# Fitting a nanobody to a DUF424 protein

A surface that mixes aromatic rings, charged side chains and exposed strand backbone poses several chemical problems at once. A binder has to cover the nonpolar parts while offering partners to the polar groups it takes out of water. The site studied here, on a DUF424 domain-containing protein from Candidatus Micrarchaeota, was such a surface.

Target sequence: MLLMKIFKKKNEKIVAVCDAELIGKVLREGELVLNLEKYADFYNGEQADEESVERELLTATSINLVGDKATGIAKRMKLVRDSDIKRIQKVPHVQVYRI

Starting nanobody (VHH): QVQLQESGGGLVQAGGSLRLSCAASAAIFFIPEMGWYRQAPGKERAAAAAALAFGPSSAADSVKGRFTISRDNAKNTVYLQMNSLKPEDTAVYYCAATTFYSDRPAYWGQGTQVTVSS

Modelled complex:
Amino acid sequence: MLLMKIFKKKNEKIVAVCDAELIGKVLREGELVLNLEKYADFYNGEQADEESVERELLTATSINLVGDKATGIAKRMKLVRDSDIKRIQKVPHVQVYRI
Amino acid sequence: QVQLQESGGGLVQAGGSLRLSCAASAAIFFIPEMGWYRQAPGKERAAAAAALAFGPSSAADSVKGRFTISRDNAKNTVYLQMNSLKPEDTAVYYCAATTFYSDRPAYWGQGTQVTVSS
Repeated sequence: MLLMKIFKKKNEKIVAVCDAELIGKVLREGELVLNLEKYADFYNGEQADEESVERELLTATSINLVGDKATGIAKRMKLVRDSDIKRIQKVPHVQVYRI
Repeated sequence: QVQLQESGGGLVQAGGSLRLSCAASAAIFFIPEMGWYRQAPGKERAAAAAALAFGPSSAADSVKGRFTISRDNAKNTVYLQMNSLKPEDTAVYYCAATTFYSDRPAYWGQGTQVTVSS
């Protein structure tokens, strides 16, 4: 299950997507911290299937994706490369400004 | 690497107002939290106000109701509106940014002096 939140402002469309099971987790690896509890409201929008996420990503100007399902969609669409993905406790996170 | 540049500091009489600005060299959409810290002479640097990218803002109890933080993501800028200034607000004010990958500020500006005369 995916959660998707869309932020529109002037000429910007930001699509934030998170694998639903990750919301509320604090991921730590060495000195890196990804706090999906503190930043939950950034991702915690509507439930979405892969097709609706793909549709919204097609017109996004910026994306922020957390989790294997969310990042996998963008990889299959060739919107991001492996080098764009950062992993913390094996959880992938990608953020691209003005794709 | 994110560079932060503060502006808007200066000398103001007690009861006056100032608006601080902090321009970021990169898109602040990827900076989930930006804030203002201040350091008075002989004191440790302390948080004054913070704003989440897409959530609430907050202010320290000592400035609550007087200071308001805001973000303009299109301009990559964060602002601190300071009203009803008091001599105890005299400090160097620093803009700070916390990334998705840390639980404390990762980037700091050079600071701007605010002096409030009685």

Every structure and binding outcome here was computed, and nothing was measured. Each trial applied script-chosen edits to the best design so far, called the template. Numbering is sequential along each chain rather than by an antibody scheme, and residues are the binder's unless assigned to the target.

## 1. Ala27→Phe and Pro32→Asp

Together, Ala27→Phe and Pro32→Asp in CDR1 were predicted to weaken binding. Ala27 had rested against target Tyr97, but the larger ring found no lasting partner. Asp32 stayed against target Tyr39 and added a hydrogen bond to it, while Ser102 lost its backbone bond to target Val33. Either edit could have been responsible, and neither was kept.

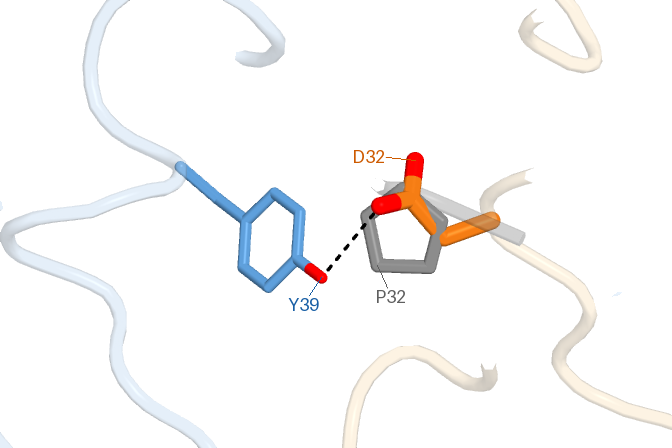
Pro32→Asp beside target Tyr39, with the old side chain gray, the new one orange and the target blue. The close-ups each come from a single predicted structure, whose polar contacts are dashed; only those that persist from model to model count as bonds in the text.

## 2. Thr98→Phe

Computed binding went up with Thr98→Phe in CDR3. Both side chains only grazed target Tyr39, but Glu33 gained a hydrogen bond to that tyrosine and packing against target Lys38. The ring may therefore have acted indirectly, by positioning other binder residues. Phe98 joined the template.

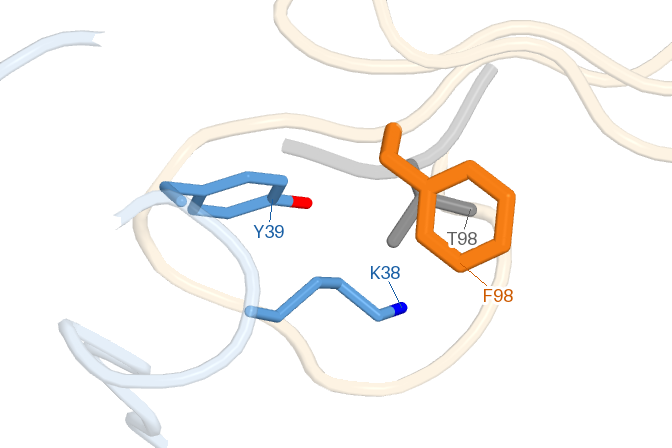
Thr98→Phe with target Lys38 and Tyr39.

## 3. Gly55→Gln

Gly55→Gln in CDR2 was predicted to be very harmful. Glycine had brushed target Asp41, whereas glutamine held no stable contact, and Glu33 lost its packing on target Lys38. Glycine permits backbone shapes that other residues resist, which this loop may have needed. It stayed in the template.

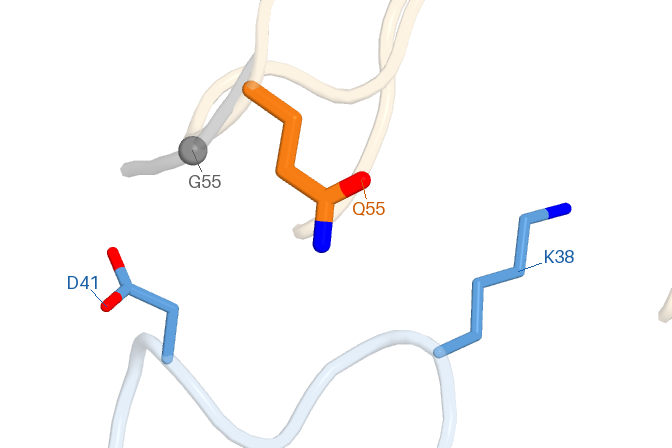
Gly55→Gln with target Lys38 and Asp41.

## 4. Pro56→Val and Phe100→Ser

Combining Pro56→Val in CDR2 with Phe100→Ser in CDR3 was computed to be highly unfavorable. Pro56 had only skimmed target Asp41, while Phe100 had nestled among target Leu34, Tyr39, Phe42, Tyr43 and His93. The edited binder could not be placed reliably, so its contacts were unknown. Emptying that pocket was a plausible cause, though the edits were not separated. Both were dropped.

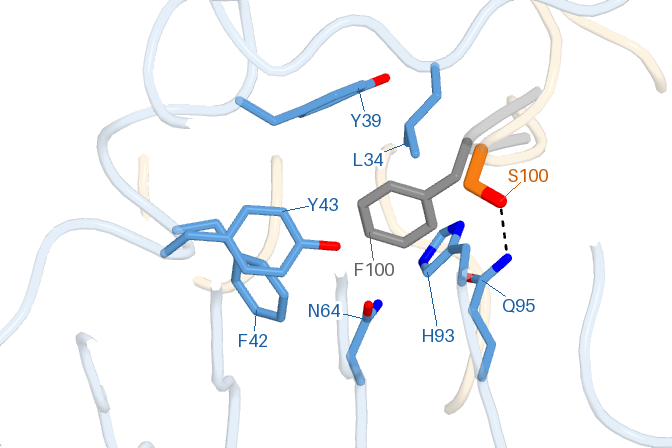
Phe100→Ser with target residues including Leu34, Tyr39, Phe42, Tyr43 and His93.

## 5. Arg104→Asp

Arg104→Asp in CDR3 was predicted to be harmless but no improvement, so the template stood. Arginine had made only marginal contact with target Glu31, and aspartate made none that persisted. Glu33 also lost its packing on target Lys38. Tolerance of a charge reversal suggested that position 104 contributed little.

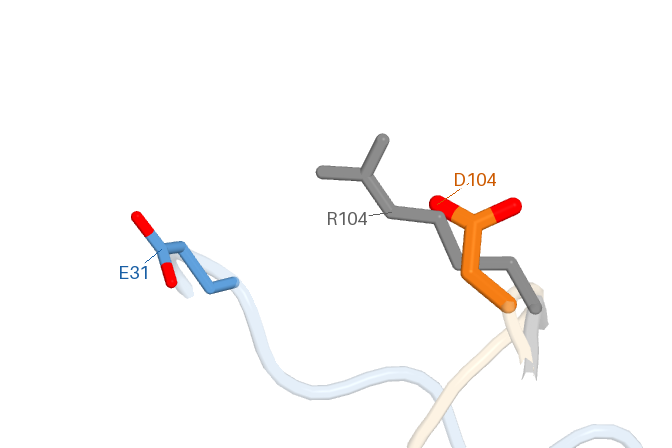
Arg104→Asp with target Glu31.

## 6. Arg104→Gly

With Arg104→Gly, computed binding stayed about level. The faint contact with target Glu31 disappeared, as did the backbone bond between Ser102 and target Val33. Even without a side chain the position seemed to cost nothing, but with no gain either, the edit was not adopted.

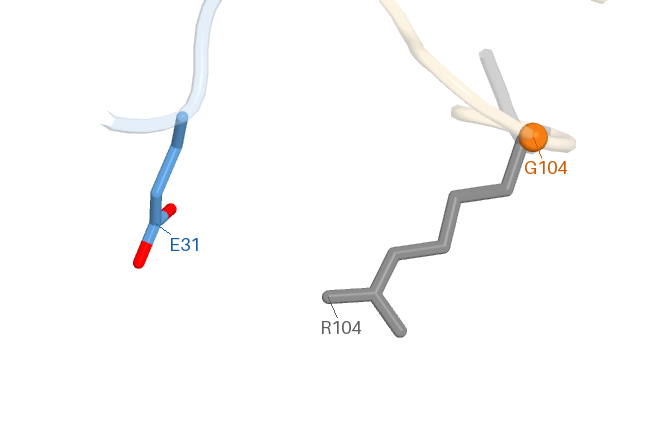
Arg104→Gly with target Glu31.

## 7. Ser58→Thr and Phe98→Thr

Computed binding went down when Ser58→Thr in CDR2 accompanied the reversion Phe98→Thr. Neither residue at 58 engaged the target, and position 98 still only grazed target Tyr39. Ala27, Phe29 and Phe30 gained packing, but Glu33 lost its packing on target Lys38. The result agreed with the benefit of Phe98 alone in trial 2, and the template was retained.

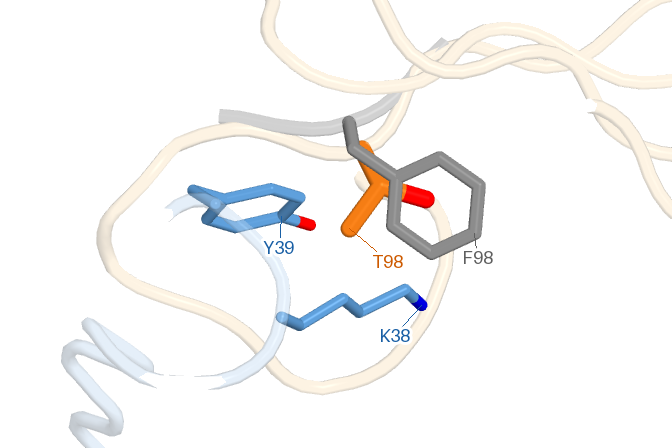
Phe98→Thr with target Lys38 and Tyr39.

## 8. Pro32→Ala and Tyr101→Lys

Pro32→Ala with Tyr101→Lys in CDR3 was predicted to weaken binding greatly. Ala32 still touched target Tyr39. Lys101 preserved the tyrosine's hydrogen bonds to target Val33 and His93, but lost target Ile88 and put a positive side chain against target Lys86. Glu33 and Phe100 also shed contacts. Poorer packing and charge repulsion may both have contributed, and the pair was discarded.

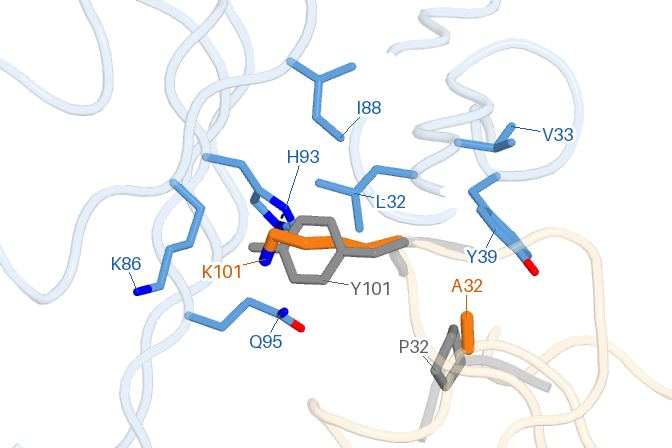
Tyr101→Lys and Pro32→Ala with target residues including Val33, Tyr39, Lys86, Ile88 and His93.

## 9. Phe54→Ser and Ser58→Thr

The CDR2 edits Phe54→Ser and Ser58→Thr were predicted to be helpful. Serine maintained the ring's contacts with target Phe7 and Phe42 and added hydrogen bonds to target Lys5 and Asp41, including the latter's backbone. New hydrogen bonds also linked the Gly55 backbone to target Asp41 and framework Asn76 to target Tyr97. A small hydroxyl side chain seemed to suit this partly charged patch, although Thr58, despite making no steady contact, could have contributed. Both edits were carried forward.

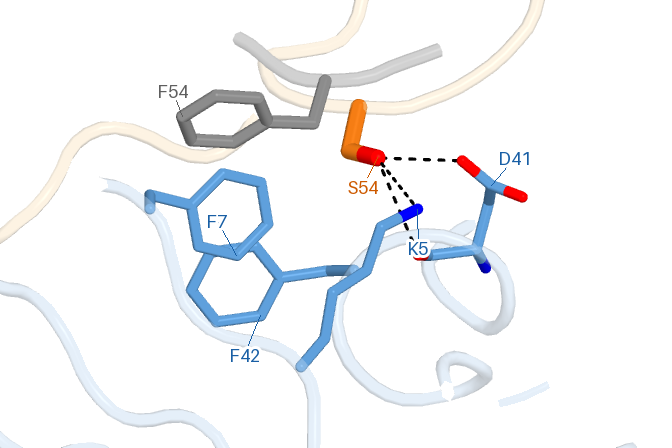
Phe54→Ser with target Lys5, Phe7, Asp41 and Phe42.

## 10. Ser54→Phe and Thr58→Asp

Ser54→Phe plus Thr58→Asp was computed to be unfavorable. The restored ring lay against target Phe7 and Phe42 but could not replace serine's hydrogen bonds, and Gly55 lost its bond to target Asp41. Position 58 remained unengaged. This supported a role for Ser54 without isolating it, and the template was unchanged.

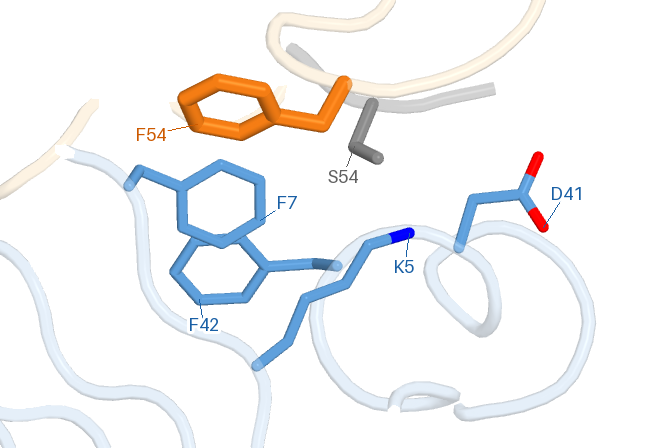
Ser54→Phe with target Lys5, Phe7, Asp41 and Phe42.

## 11. Pro32→Ile and Tyr101→Gln

With Pro32→Ile and Tyr101→Gln, computed binding went down sharply. Ile32 reached target Phe42 as well as Tyr39. Gln101 kept the hydrogen bonds to target Val33 and His93 but, like lysine, missed target Ile88. Leu52, Ala74 and Asn76 lost contacts too. Polar bonds apparently could not substitute for the ring, though losing Pro32 might also have mattered. Neither edit survived.

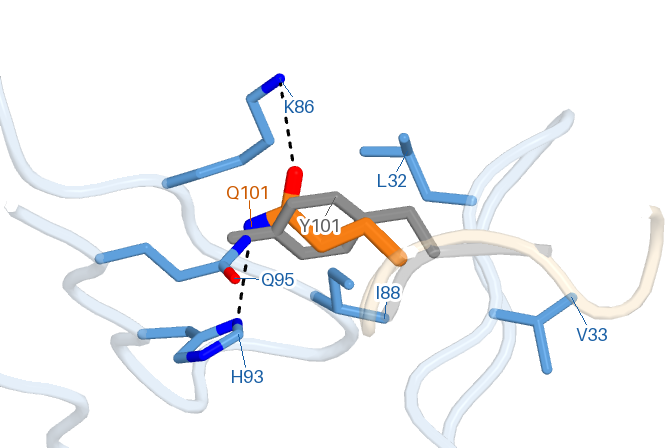
Tyr101→Gln with target residues including Val33, Lys86, Ile88 and His93.

## 12. Phe100→Ile

On its own, Phe100→Ile was predicted to be very harmful and was rejected. Isoleucine still met target Leu34, Tyr39 and His93, but no longer reached target Phe42, Tyr43 or Asn64. Ser54 also lost its bond to target Lys5. Hydrophobicity alone seemed insufficient, probably because a broad, flat ring filled this aromatic pocket better than a short branched chain.

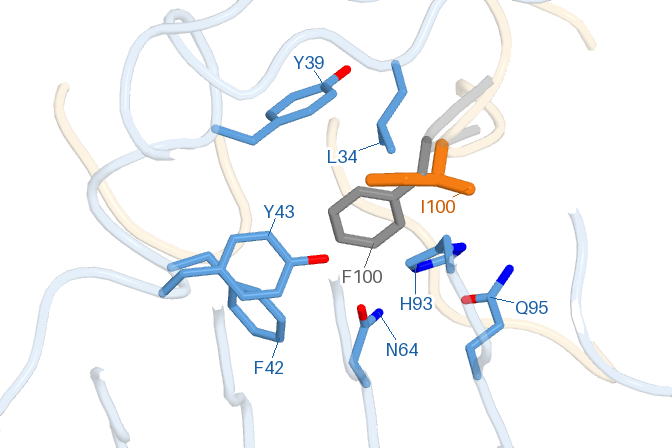
Phe100→Ile with target residues including Leu34, Tyr39, Phe42, Tyr43, Asn64 and His93.

## 13. Glu33→Phe

Glu33→Phe in CDR1 was computed to be strongly unfavorable. Glutamate had formed a salt bridge with target Lys38 and a hydrogen bond with target Tyr39, neither of which a phenyl ring can supply. No trustworthy arrangement of the new complex emerged, so this explanation rested on the old contacts alone. Glu33 remained.

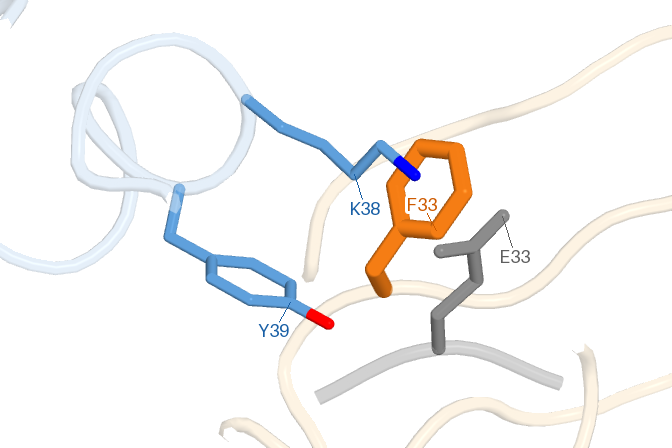
Glu33→Phe with target Lys38 and Tyr39.

## 14. Glu33→Arg

The charge reversal Glu33→Arg was predicted to weaken binding and was not kept. Arginine still leaned on target Tyr39, but lost the hydrogen bond and placed a like charge near target Lys38. New packing by Phe29 and Ala53 did not compensate. The penalty was milder than with phenylalanine, perhaps because a flexible polar chain was easier to accommodate.

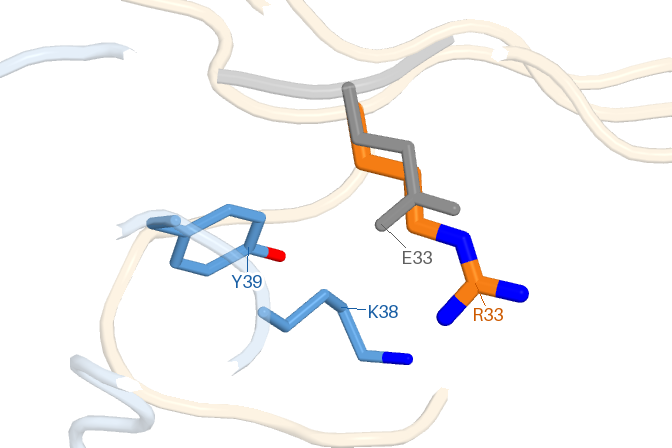
Glu33→Arg with target Lys38 and Tyr39.

## 15. Ala53→Leu

Ala53→Leu in CDR2 was predicted to strengthen binding. Alanine had lacked a steady partner, while the longer leucine reached target Phe42. Phe30 also gained packing against target Ser62, Ile63 and Asn64. The extra buried surface probably outweighed the loss of Ser54's bond to the backbone of target Asp41. Leu53 entered the template.

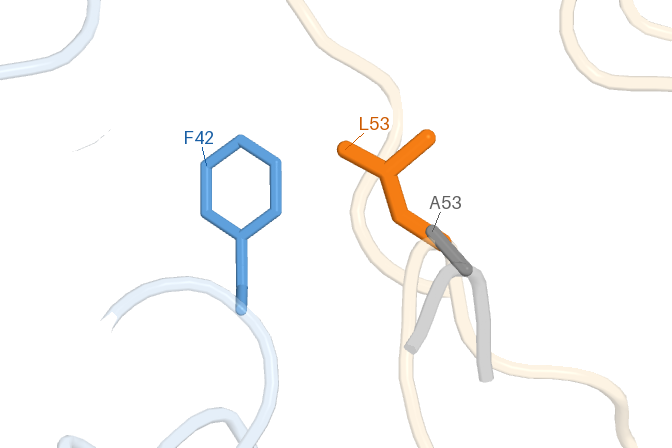
Ala53→Leu with target Phe42.

## 16. Tyr101→Asp

Computed binding went down with Tyr101→Asp. Aspartate kept the backbone bond to target Val33, touched target Leu32 and formed a salt bridge with target Lys86. However, it gave up target Ile88 and His93, and Phe30 lost contacts while Phe29 gained some. A complementary charge apparently did not repay the loss of tyrosine, which stayed in the template.

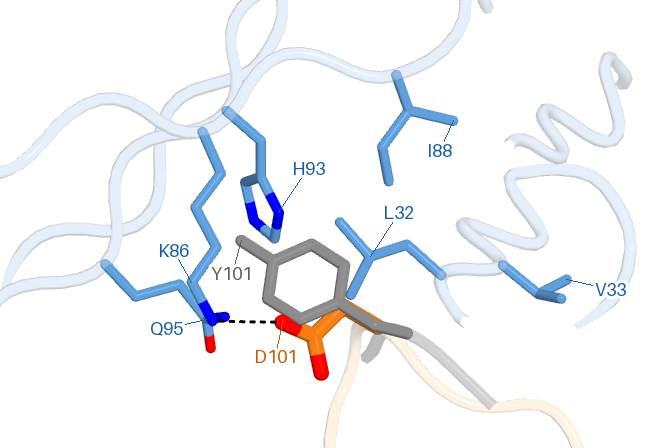
Tyr101→Asp with target residues including Leu32, Val33, Lys86, Ile88 and His93.

## 17. Phe29→Ile

Phe29→Ile in CDR1 was predicted to be very harmful. Phenylalanine had only brushed target Gln95 and Tyr97, whereas isoleucine settled against target Ile14 and Tyr97. Meanwhile, neighboring Phe30 lost target Ile14, Phe42 and Ile63. Isoleucine may have won its contacts by displacing a more valuable residue, and the edit was dropped.

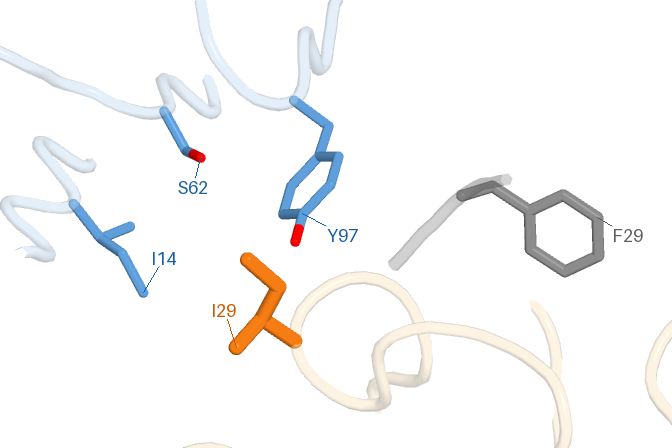
Phe29→Ile with target Ile14, Ser62 and Tyr97, the old binder overlaid on the new pose.

## The final design

The best design came from trial 15 and carried Ala53→Leu, Phe54→Ser, Ser58→Thr and Thr98→Phe. Its computed binding was far better than the starting nanobody's, and its interface was predicted with confidence.

Final sequence: QVQLQESGGGLVQAGGSLRLSCAASAAIFFIPEMGWYRQAPGKERAAAAAALLSGPSTAADSVKGRFTISRDNAKNTVYLQMNSLKPEDTAVYYCAAFTFYSDRPAYWGQGTQVTVSS

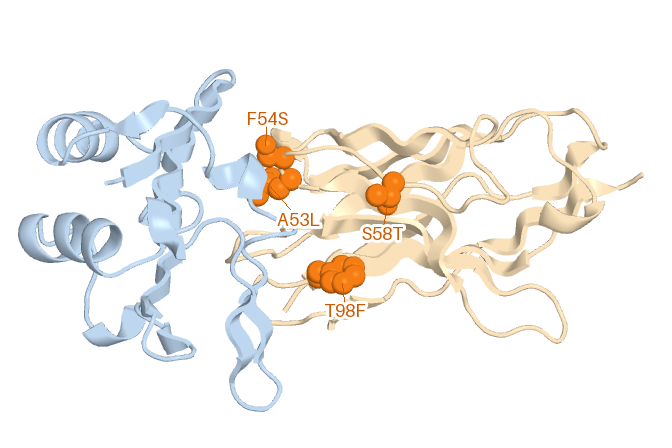
The final complex, with the target pale blue, the binder pale orange and side chains that differ from the start as orange spheres.

## What this target wanted from a binder

The predictions favored aromatic anchors in CDR3, with Phe100 in the pocket around target Tyr39 and Phe42, and Tyr101 against target Lys86, Ile88 and His93. Beside them, the backbones of residues 101 and 102 paired with target Val33, and Asp103 formed a salt bridge with target Arg28. In CDR1, an acidic residue at 33 suited target Lys38, while Phe30, never itself edited, packed broadly around target Ile14, Gln95 and Tyr97.

In CDR2, the predictions favored nonpolar leucine at 53, small polar serine at 54 (introduced with Thr58) and glycine at 55, the last two hydrogen-bonding to target Asp41. Phenylalanine was preferred at 29 and 98 despite little direct contact, whereas position 104 tolerated both replacements tried. The changes to avoid, by these predictions, were removing the anchoring rings, making position 33 nonpolar or positive, adding bulk at 55, and gaining a local contact at the expense of Phe30.